# Shaping a nanobody against a DUF4440 protein

A threonine partway along a helix marks this binding site: a small polar group in a run of alanine, leucine and methionine, with charged residues on either side. The target is a DUF4440 domain-containing protein from Hyphomicrobiales, and the binder is a 120-residue nanobody. All structures here are modelled, and every statement about binding is a prediction drawn from those models, with nothing measured.

Target sequence: MMSERKDAGAEADALLTLLRMQEEELLAADQRASPEKVTELLADDFIEFARSGGIHDRDQTIAALARERTKHVRKASDFRVSLLGEGVALLTYRSTRQSPLDLEEQHSLRSSVWVRVQGRWRMRFPRARRAVSRWW

Starting nanobody: QVQLQESGGGLVQAGGSLRLSCAASGSTIDDYLMGWYRQAPGKQRELVAHSYEGSLTYYADSVKGRFTISRDNAKNTVYLQMNSLKPEDTAVYYCNAADFSSPPRIEMYWGQGTQVTVSS

Folding the sequences together gives this model.
């Protein structure tokens, strides 16, 4: 049996997979609409910058997600994770969103800060920036 | 500290199925990220699948649609159902538990591995 004494590759796989799975739940229309699921995924002191220009806390974000009516198809790729310190991780990825009414995909480069609280990783802060398609 | 013991490997013809089991002892698996990795001779170990909290799963592209990871927390056991097996699935399969309780460290616990051989 080959020794995994250092485990660096498996550790990176584990953290990336965990945070990717949780991020993808927040991208899925049915999961993001569930207040119970979103409460599990967001830190108590979560904030985000809303598209309306305001700052939303966790409860406001949960309420906004529950009111969302458009069933966008969201996909994510190019996930990367970096540990920033004890119990703090940065996740980055490309997101695409396609409205049922528009054939063009909308691309965003996204990041989120995740923190470990009481045995769970919870999102502390998300950020998105609209990207043009491939720039090429 | 969790100890992991795999079973269910063996020789199977291409197109066949196997079900791997990973019995855990010493600690419950409830809060671990449980996973299956595999290593073919001369190749680096690769992730096959992860299971977290009973319902969250992740699969490598090479096995998606053919393999299913599941867990039974009451039996403290994780499974890998492998269908439509191909010769390139031949490898030693390792069960893994990842413990995130002491960040930034991720404590990794491994079984001893079970051989899966898929003949053409």
């Amino acid at each position: 049996m080959m020794s995994e004494r250092k485990d660096a590759g498996a550790e990176a796989d584990a953290l990336l997979t965990l945070l990717r799975m949780q991020e993808e739940e927040l991208l899925a229309a049915d999961q993001r609409a569930s207040p119970e699921k979103v409460t599990e995924l967001l830190a108590d002191d979560f904030i985000e910058f809303a598209r309306s220009g305001g700052i939303h806390d966790r409860d406001q974000t949960i309420a906004a997600l529950a009111r969302e009516r458009t069933k966008h198809v969201r996909k994510a790729s190019d996930f990367r994770v970096s540990l920033l310190g004890e119990g703090v991780a940065l996740l980055t990825y490309r997101s695409t969103r396609q409205s049922p009414l528009d054939l063009e995909e909308q691309h965003s480069l996204r990041s989120s800060v995740w923190v470990r609280v009481q045995g769970r990783w919870r999102m502390r802060f998300p950020r998105a920036r609209r990207a043009v398609s491939r720039w090429w | 500290q969790v100890q992991l013991q795999e079973s269910g490997g063996g020789l199977v013809q291409a197109g066949g199925s196997l079900r791997l089991s990973c019995a855990a002892s010493g600690s419950t698996i409830d809060d671990y990220l449980m996973g299956w990795y595999r290593q073919a001779p001369g190749k680096q170990r690769e992730l096959v699948a992860h299971s977290y909290e009973g319902s969250l799963t992740y699969y490598a592209d090479s096995v998606k649609g053919r393999f299913t990871i599941s867990r039974d927390n009451a039996k403290n056991t994780v499974y890998l159902q492998m269908n439509s097996l191909k010769p390139e699935d031949t490898a030693v399969y390792y069960c893994n538990a990842a413990d995130f309780s002491s960040p930034p460290r991720i404590e990794m616990y491994w079984g001893q591995g079970t051989q899966v051989t898929v003949s053409s």

Numbering runs sequentially along each chain and follows no antibody scheme. The threonine is target T17, which forms a hydrogen bond with binder H50. The nanobody's CDR2 covers the target helix from D13 to E25, its framework rests against D7, A10 and D13, and its CDR3 reaches from the helix to target E86 and R116. Each mutant is built on the running best and compared with it.

## 1. P104Y

Binder P104, in CDR3, lies against E86 in a target loop. Replacing it with tyrosine is predicted to be tolerated, with no clear gain, so the starting design remains the running best.

The tyrosine also rests on E86. Nearby, the backbone of binder S102 gains a hydrogen bond to target R116, while binder P103 loses touch with that arginine. These small shifts may cancel.

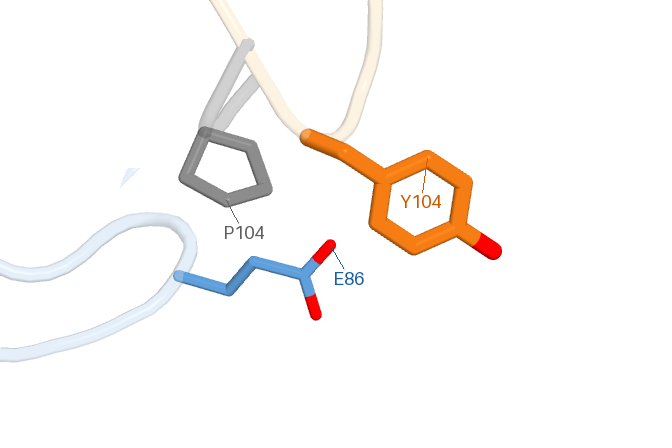
P104Y beside target E86, with the old binder laid onto the new pose; in close-ups the old side chain is gray, the new one orange and target residues blue. In every panel, a dashed line is a polar contact in that particular model; the text counts only contacts that most of the models share.

## 2. I106K

Lysine takes the place of I106, a CDR3 residue that leans on target E11. The mutant comes out behind in the prediction and is dropped.

One might expect lysine to pair with the glutamate, but it ends up near the positive charge of target R116. Binder L56 also loses target E25, and binder F100 loses target L18. Repulsion is a likely cause, and a reminder to check all the neighbours of a new charge.

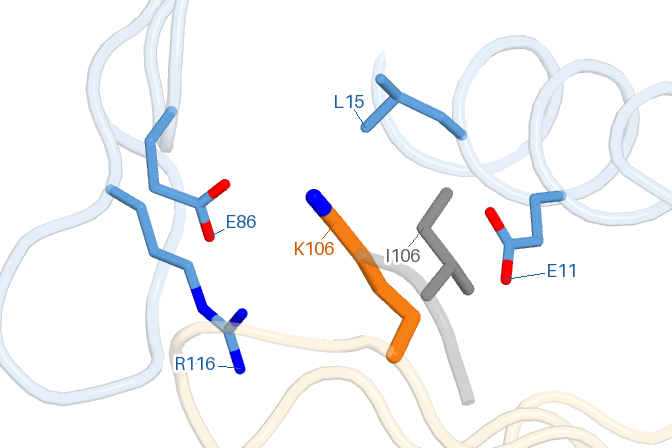
I106K with target E11, L15, E86 and R116.

## 3. A98I

A98, in the binder's CDR3, only grazes target A14. Its replacement by isoleucine is predicted to be severely damaging, and alanine stays.

No reliable model of the complex emerges, so there are no new contacts to read. A branched side chain probably cannot fit so close to the helix. Light contact need not mean spare room.

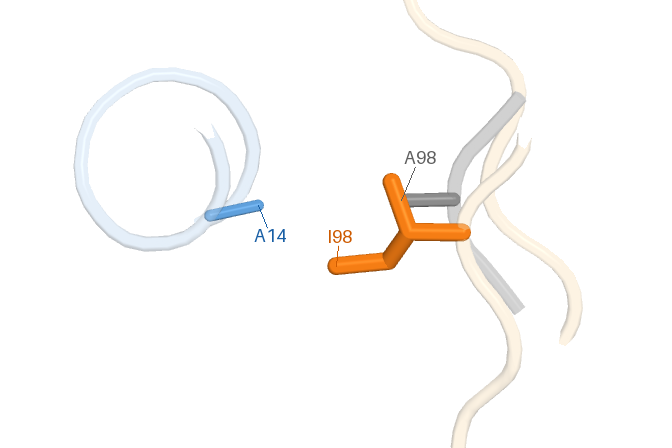
A98I with target A14.

## 4. D31E

In CDR1, binder D31 makes faint contact with target R120, and glutamate lengthens it by one carbon. Predicted binding is essentially unchanged, and the replacement is not kept.

The longer acid finds no steady partner on the target, which suggests that this position is peripheral.

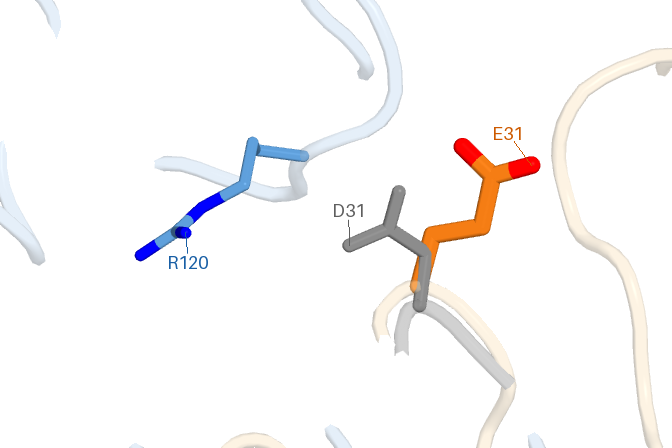
D31E with target R120.

## 5. T57S

This mutant removes a methyl group from binder T57, a CDR2 residue that brushes target M21. It comes out level in the prediction, leaving the running best as it is.

Serine brushes M21 in the same way, so the methyl seems to contribute little.

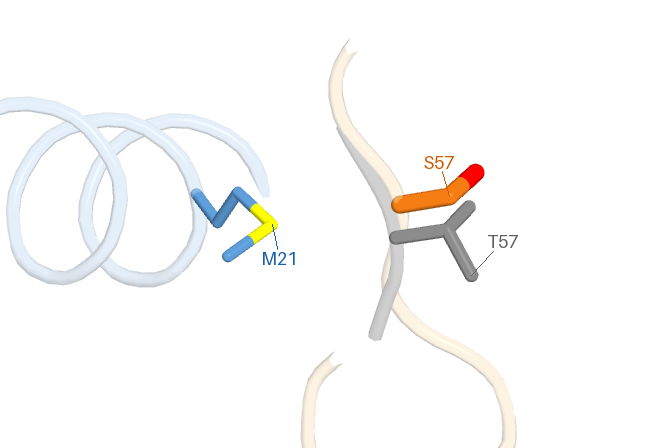
T57S with target M21.

## 6. L56F

Binder L56, in CDR2, rests against target E25. Phenylalanine here is predicted to make little difference, and it is not carried forward.

The ring contacts target T17, R20 and M21 instead of E25, and binder L33 picks up T17. The new packing may simply trade for the old. Touching more of the target does not by itself strengthen predicted binding.

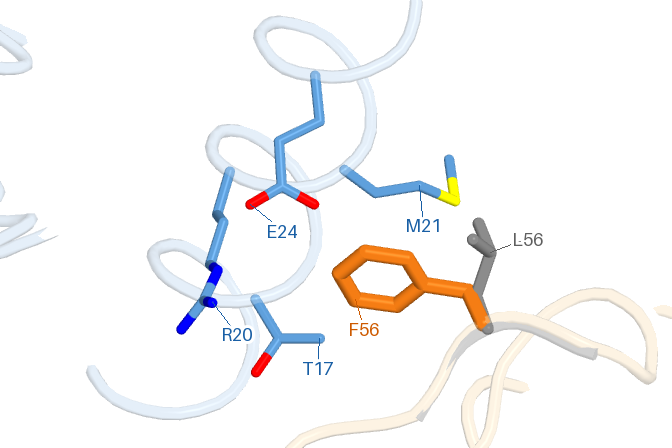
L56F with target T17, R20, M21 and E24, the old binder laid onto the new pose.

## 7. I106M

Binder I106, the CDR3 residue against target E11, now becomes methionine. This replacement is predicted to improve binding, and the mutant becomes the running best.

Methionine meets the same glutamate, so the contacts alone do not explain the gain. Plausibly, a flexible, unbranched chain settles better along the carbons of E11. Lysine is also unbranched, but it brings a positive charge near target R116, which methionine avoids.

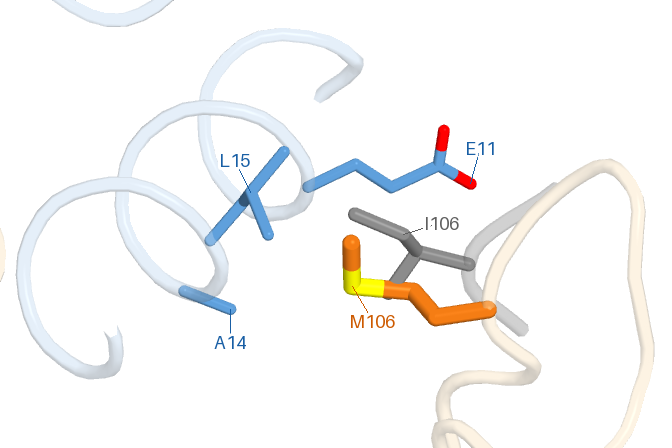
I106M with target E11, A14 and L15.

## 8. M108L

Further along CDR3, binder M108 covers target A10 and E11. Leucine is predicted to be tolerated without a clear advantage, so the running best keeps methionine.

Leucine holds both contacts and also reaches target D7. Aliphatic side chains of about this size appear to serve equally well here.

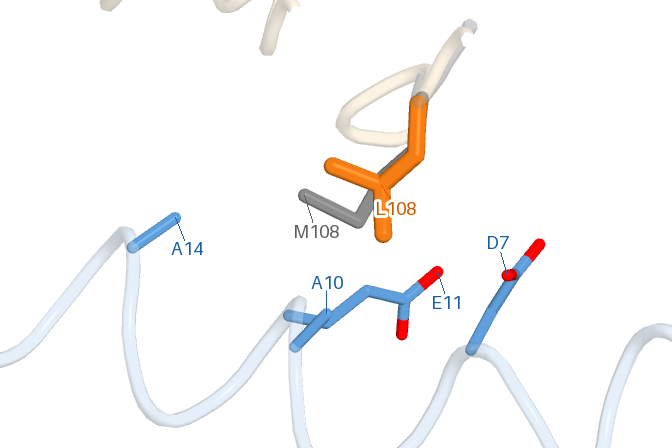
M108L with target D7, A10, E11 and A14.

## 9. H50R

Binder H50, in CDR2, sits against target A14 and T17 and forms a hydrogen bond with the threonine. With arginine in its place, the mutant comes out far behind in the prediction and is discarded.

Arginine still bonds to T17 and touches A14, while its other packing moves from T17 to target M21. That modest change hardly accounts for so large a loss. The likely cost is fitting a long, charged side chain into the largely nonpolar centre of the interface.

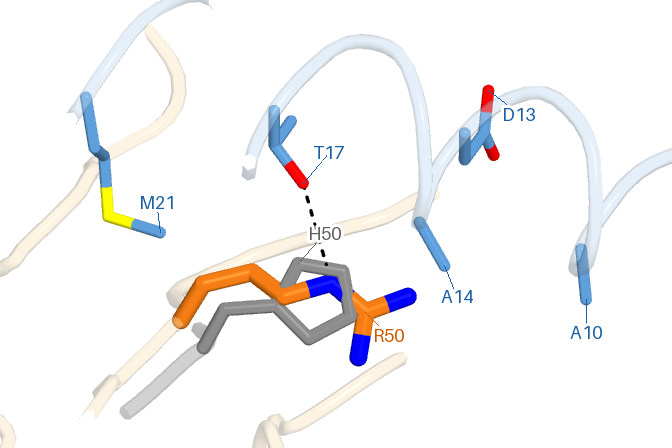
H50R with target A10, D13, A14, T17 and M21.

## 10. Y52F

Phenylalanine removes the hydroxyl from binder Y52, the CDR2 ring lying on target L18. The replacement is predicted to impair binding, so tyrosine stays.

The ring keeps L18 and adds target M21, and binder L33 gains target T17. However, binder E53 loses its salt bridge to target R120, and binder L56 and F100 lose target E25 and W121, respectively. The hydroxyl may help position the loop: Y52 forms a hydrogen bond with R120 in the starting model, although that bond is not seen in the running best.

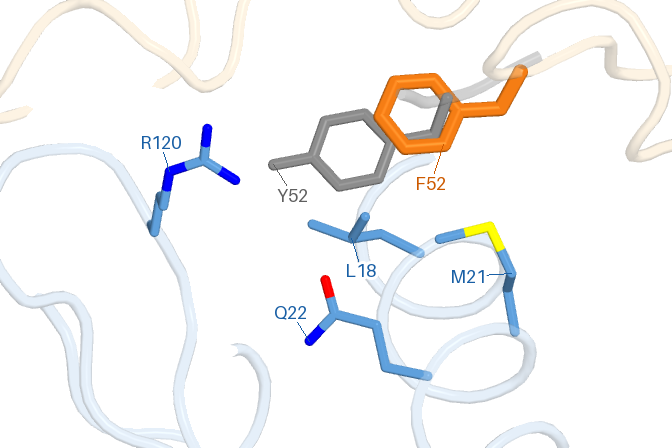
Y52F with target L18, M21, Q22 and R120.

## 11. H50S

Serine now replaces binder H50, which packs against target A14 and T17 and bonds to the latter. The prediction puts this mutant behind, and histidine is retained.

Serine only skims target T17 and M21 and makes no hydrogen bond to them. Binder L33 gains M21, apparently without making up the loss. Taken with the larger setback from arginine, this suggests a position that needs a side chain big enough to reach the helix yet compact enough to fit.

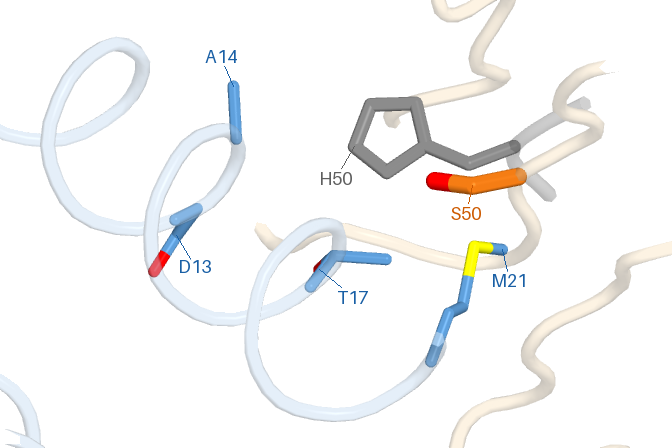
H50S with target D13, A14, T17 and M21.

## 12. M108N

Binder M108, over target A10 and E11, changes to asparagine. This is predicted to impair binding greatly, and the running best stands.

The nanobody can no longer be placed on the target with confidence. Since leucine is tolerated here, the probable fault is polarity: a short amide is costly to strip of water and makes a poor cover for the methyl group of A10.

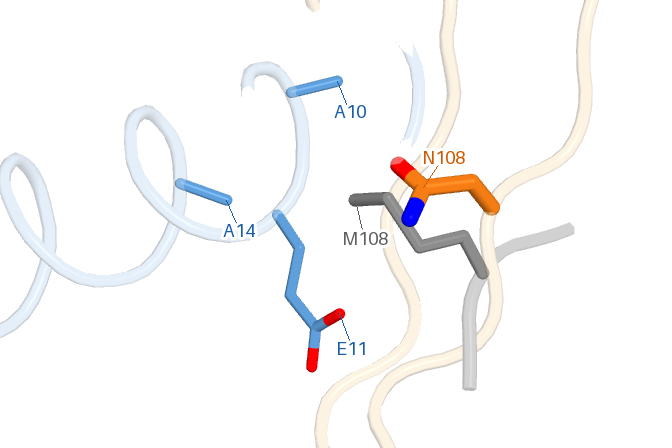
M108N with target A10, E11 and A14.

## 13. Y52D, R105G and M108F

Three binder residues change together. Y52, on target L18, becomes aspartate; R105, a CDR3 residue lightly touching target E11 and R116, becomes glycine; and M108, on target A10 and E11, becomes phenylalanine. The combination is predicted to be highly damaging, and none of it is kept.

The modelled complex is too uncertain to show contacts. Aspartate puts a charge where a ring met leucine, glycine may loosen CDR3, and phenylalanine may crowd the helix. None is tested alone, so the blame cannot be assigned.

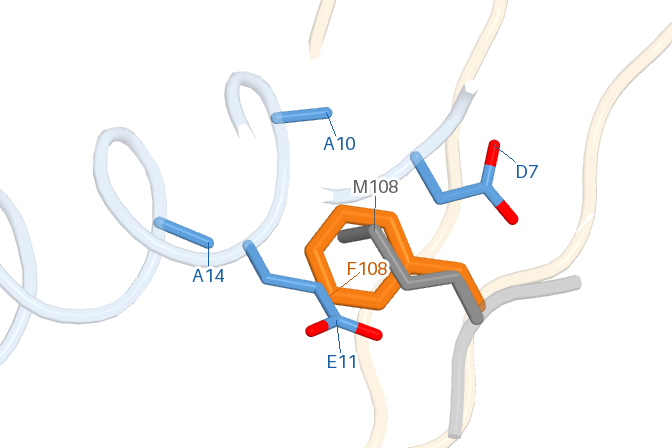
M108F with target D7, A10, E11 and A14.

## 14. L56R, Y58S and M108L

In CDR2, binder L56, now against target M21 and E25, becomes arginine, and binder Y58, spread over target T17, R20 and M21, becomes serine. In CDR3, M108, on target A10 and E11, becomes leucine. Together they are predicted to be advantageous, and all three join I106M in the running best.

R56 keeps M21 and forms a salt bridge with E25, S58 only grazes T17 and M21, and L108 extends to target D7. Elsewhere, binder L33 gains target T17, binder Y52 gains M21, and the backbone of binder S102 bonds to target R116. Binder H50 loses target A14, binder F100 loses target W121, and binder E53 loses its salt bridge to target R120.

Arginine is an appealing explanation, since its carbon chain can lie on methionine while its tip pairs with glutamate. M108L alone is neutral, which points toward CDR2, but the effects of L56R and Y58S cannot be separated.

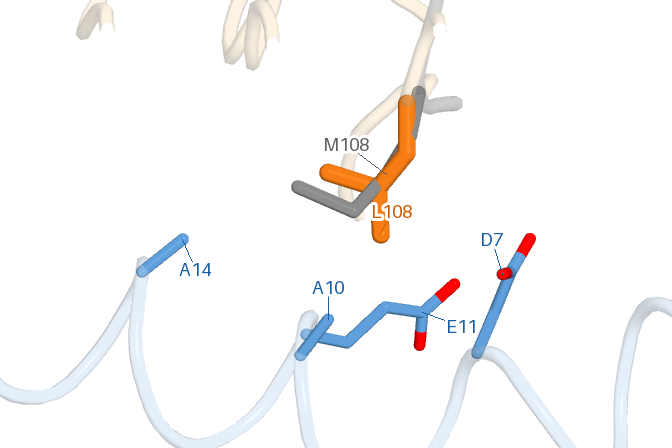
M108L with target D7, A10, E11 and A14.

## 15. E53K

Binder E53, in CDR2, has no steady target partner in the running best, and lysine reverses its charge. The mutant comes out ahead in the prediction and is carried forward.

Lysine has no steady partner either. Meanwhile, binder Y37 loses its hydrogen bond to the backbone of target A10, and binder F100 loses target L15. The contacts do not explain the gain, though longer-range attraction to the acidic residues of the helix is one possibility.

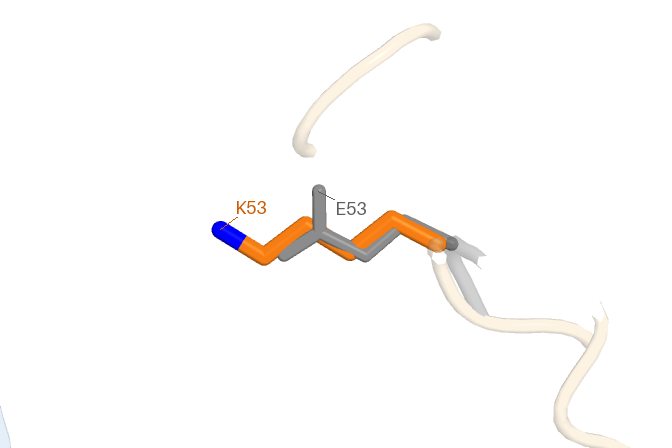
E53K, with no target residue close enough to be drawn.

## What this target wants from a binder

The best design overall carries E53K, L56R, Y58S, I106M and M108L. It comes out far ahead of the start in the prediction, and its interface is modelled with confidence.

Final nanobody: QVQLQESGGGLVQAGGSLRLSCAASGSTIDDYLMGWYRQAPGKQRELVAHSYKGSRTSYADSVKGRFTISRDNAKNTVYLQMNSLKPEDTAVYYCNAADFSSPPRMELYWGQGTQVTVSS

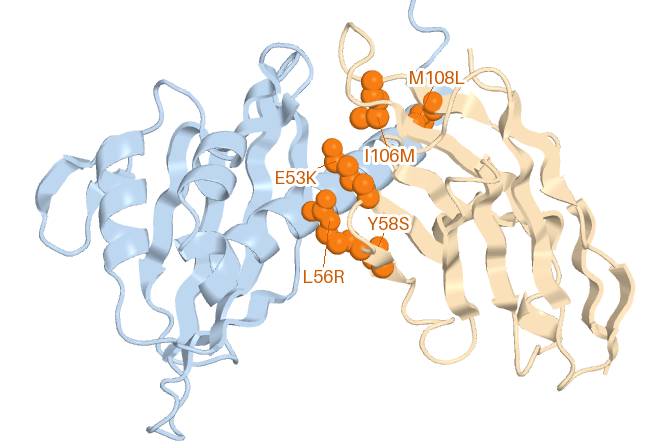
The whole final complex, with the target pale blue, the binder pale orange and the side chains that differ from the start as orange spheres.

At the centre of the helix, the predictions favor a close fit: a small residue at binder position 98 beside target A14, histidine at 50 bonding to target T17, and tyrosine at 52 over target L18 and M21. Binder L33 and F100 pack alongside them, and the CDR3 backbone forms hydrogen bonds with target R116.

Near target A10 and E11, they favor uncharged, nonpolar side chains, with methionine at binder position 106 and leucine or methionine at 108. Positive charge suits the acidic ends of the site, where binder R45 pairs with target D7 and binder R56 with target E25. The support for R56 comes only in combination with S58, which bonds to target R20 in the final model, and L108. Lysine is preferred to glutamate at binder position 53 in that setting, while the replacements tried at 31, 57 and 104 matter little.

The predictions argue against bulk at binder position 98, a long charged or very small residue at 50, loss of the hydroxyl at 52, positive charge at 106 and a short polar side chain at 108.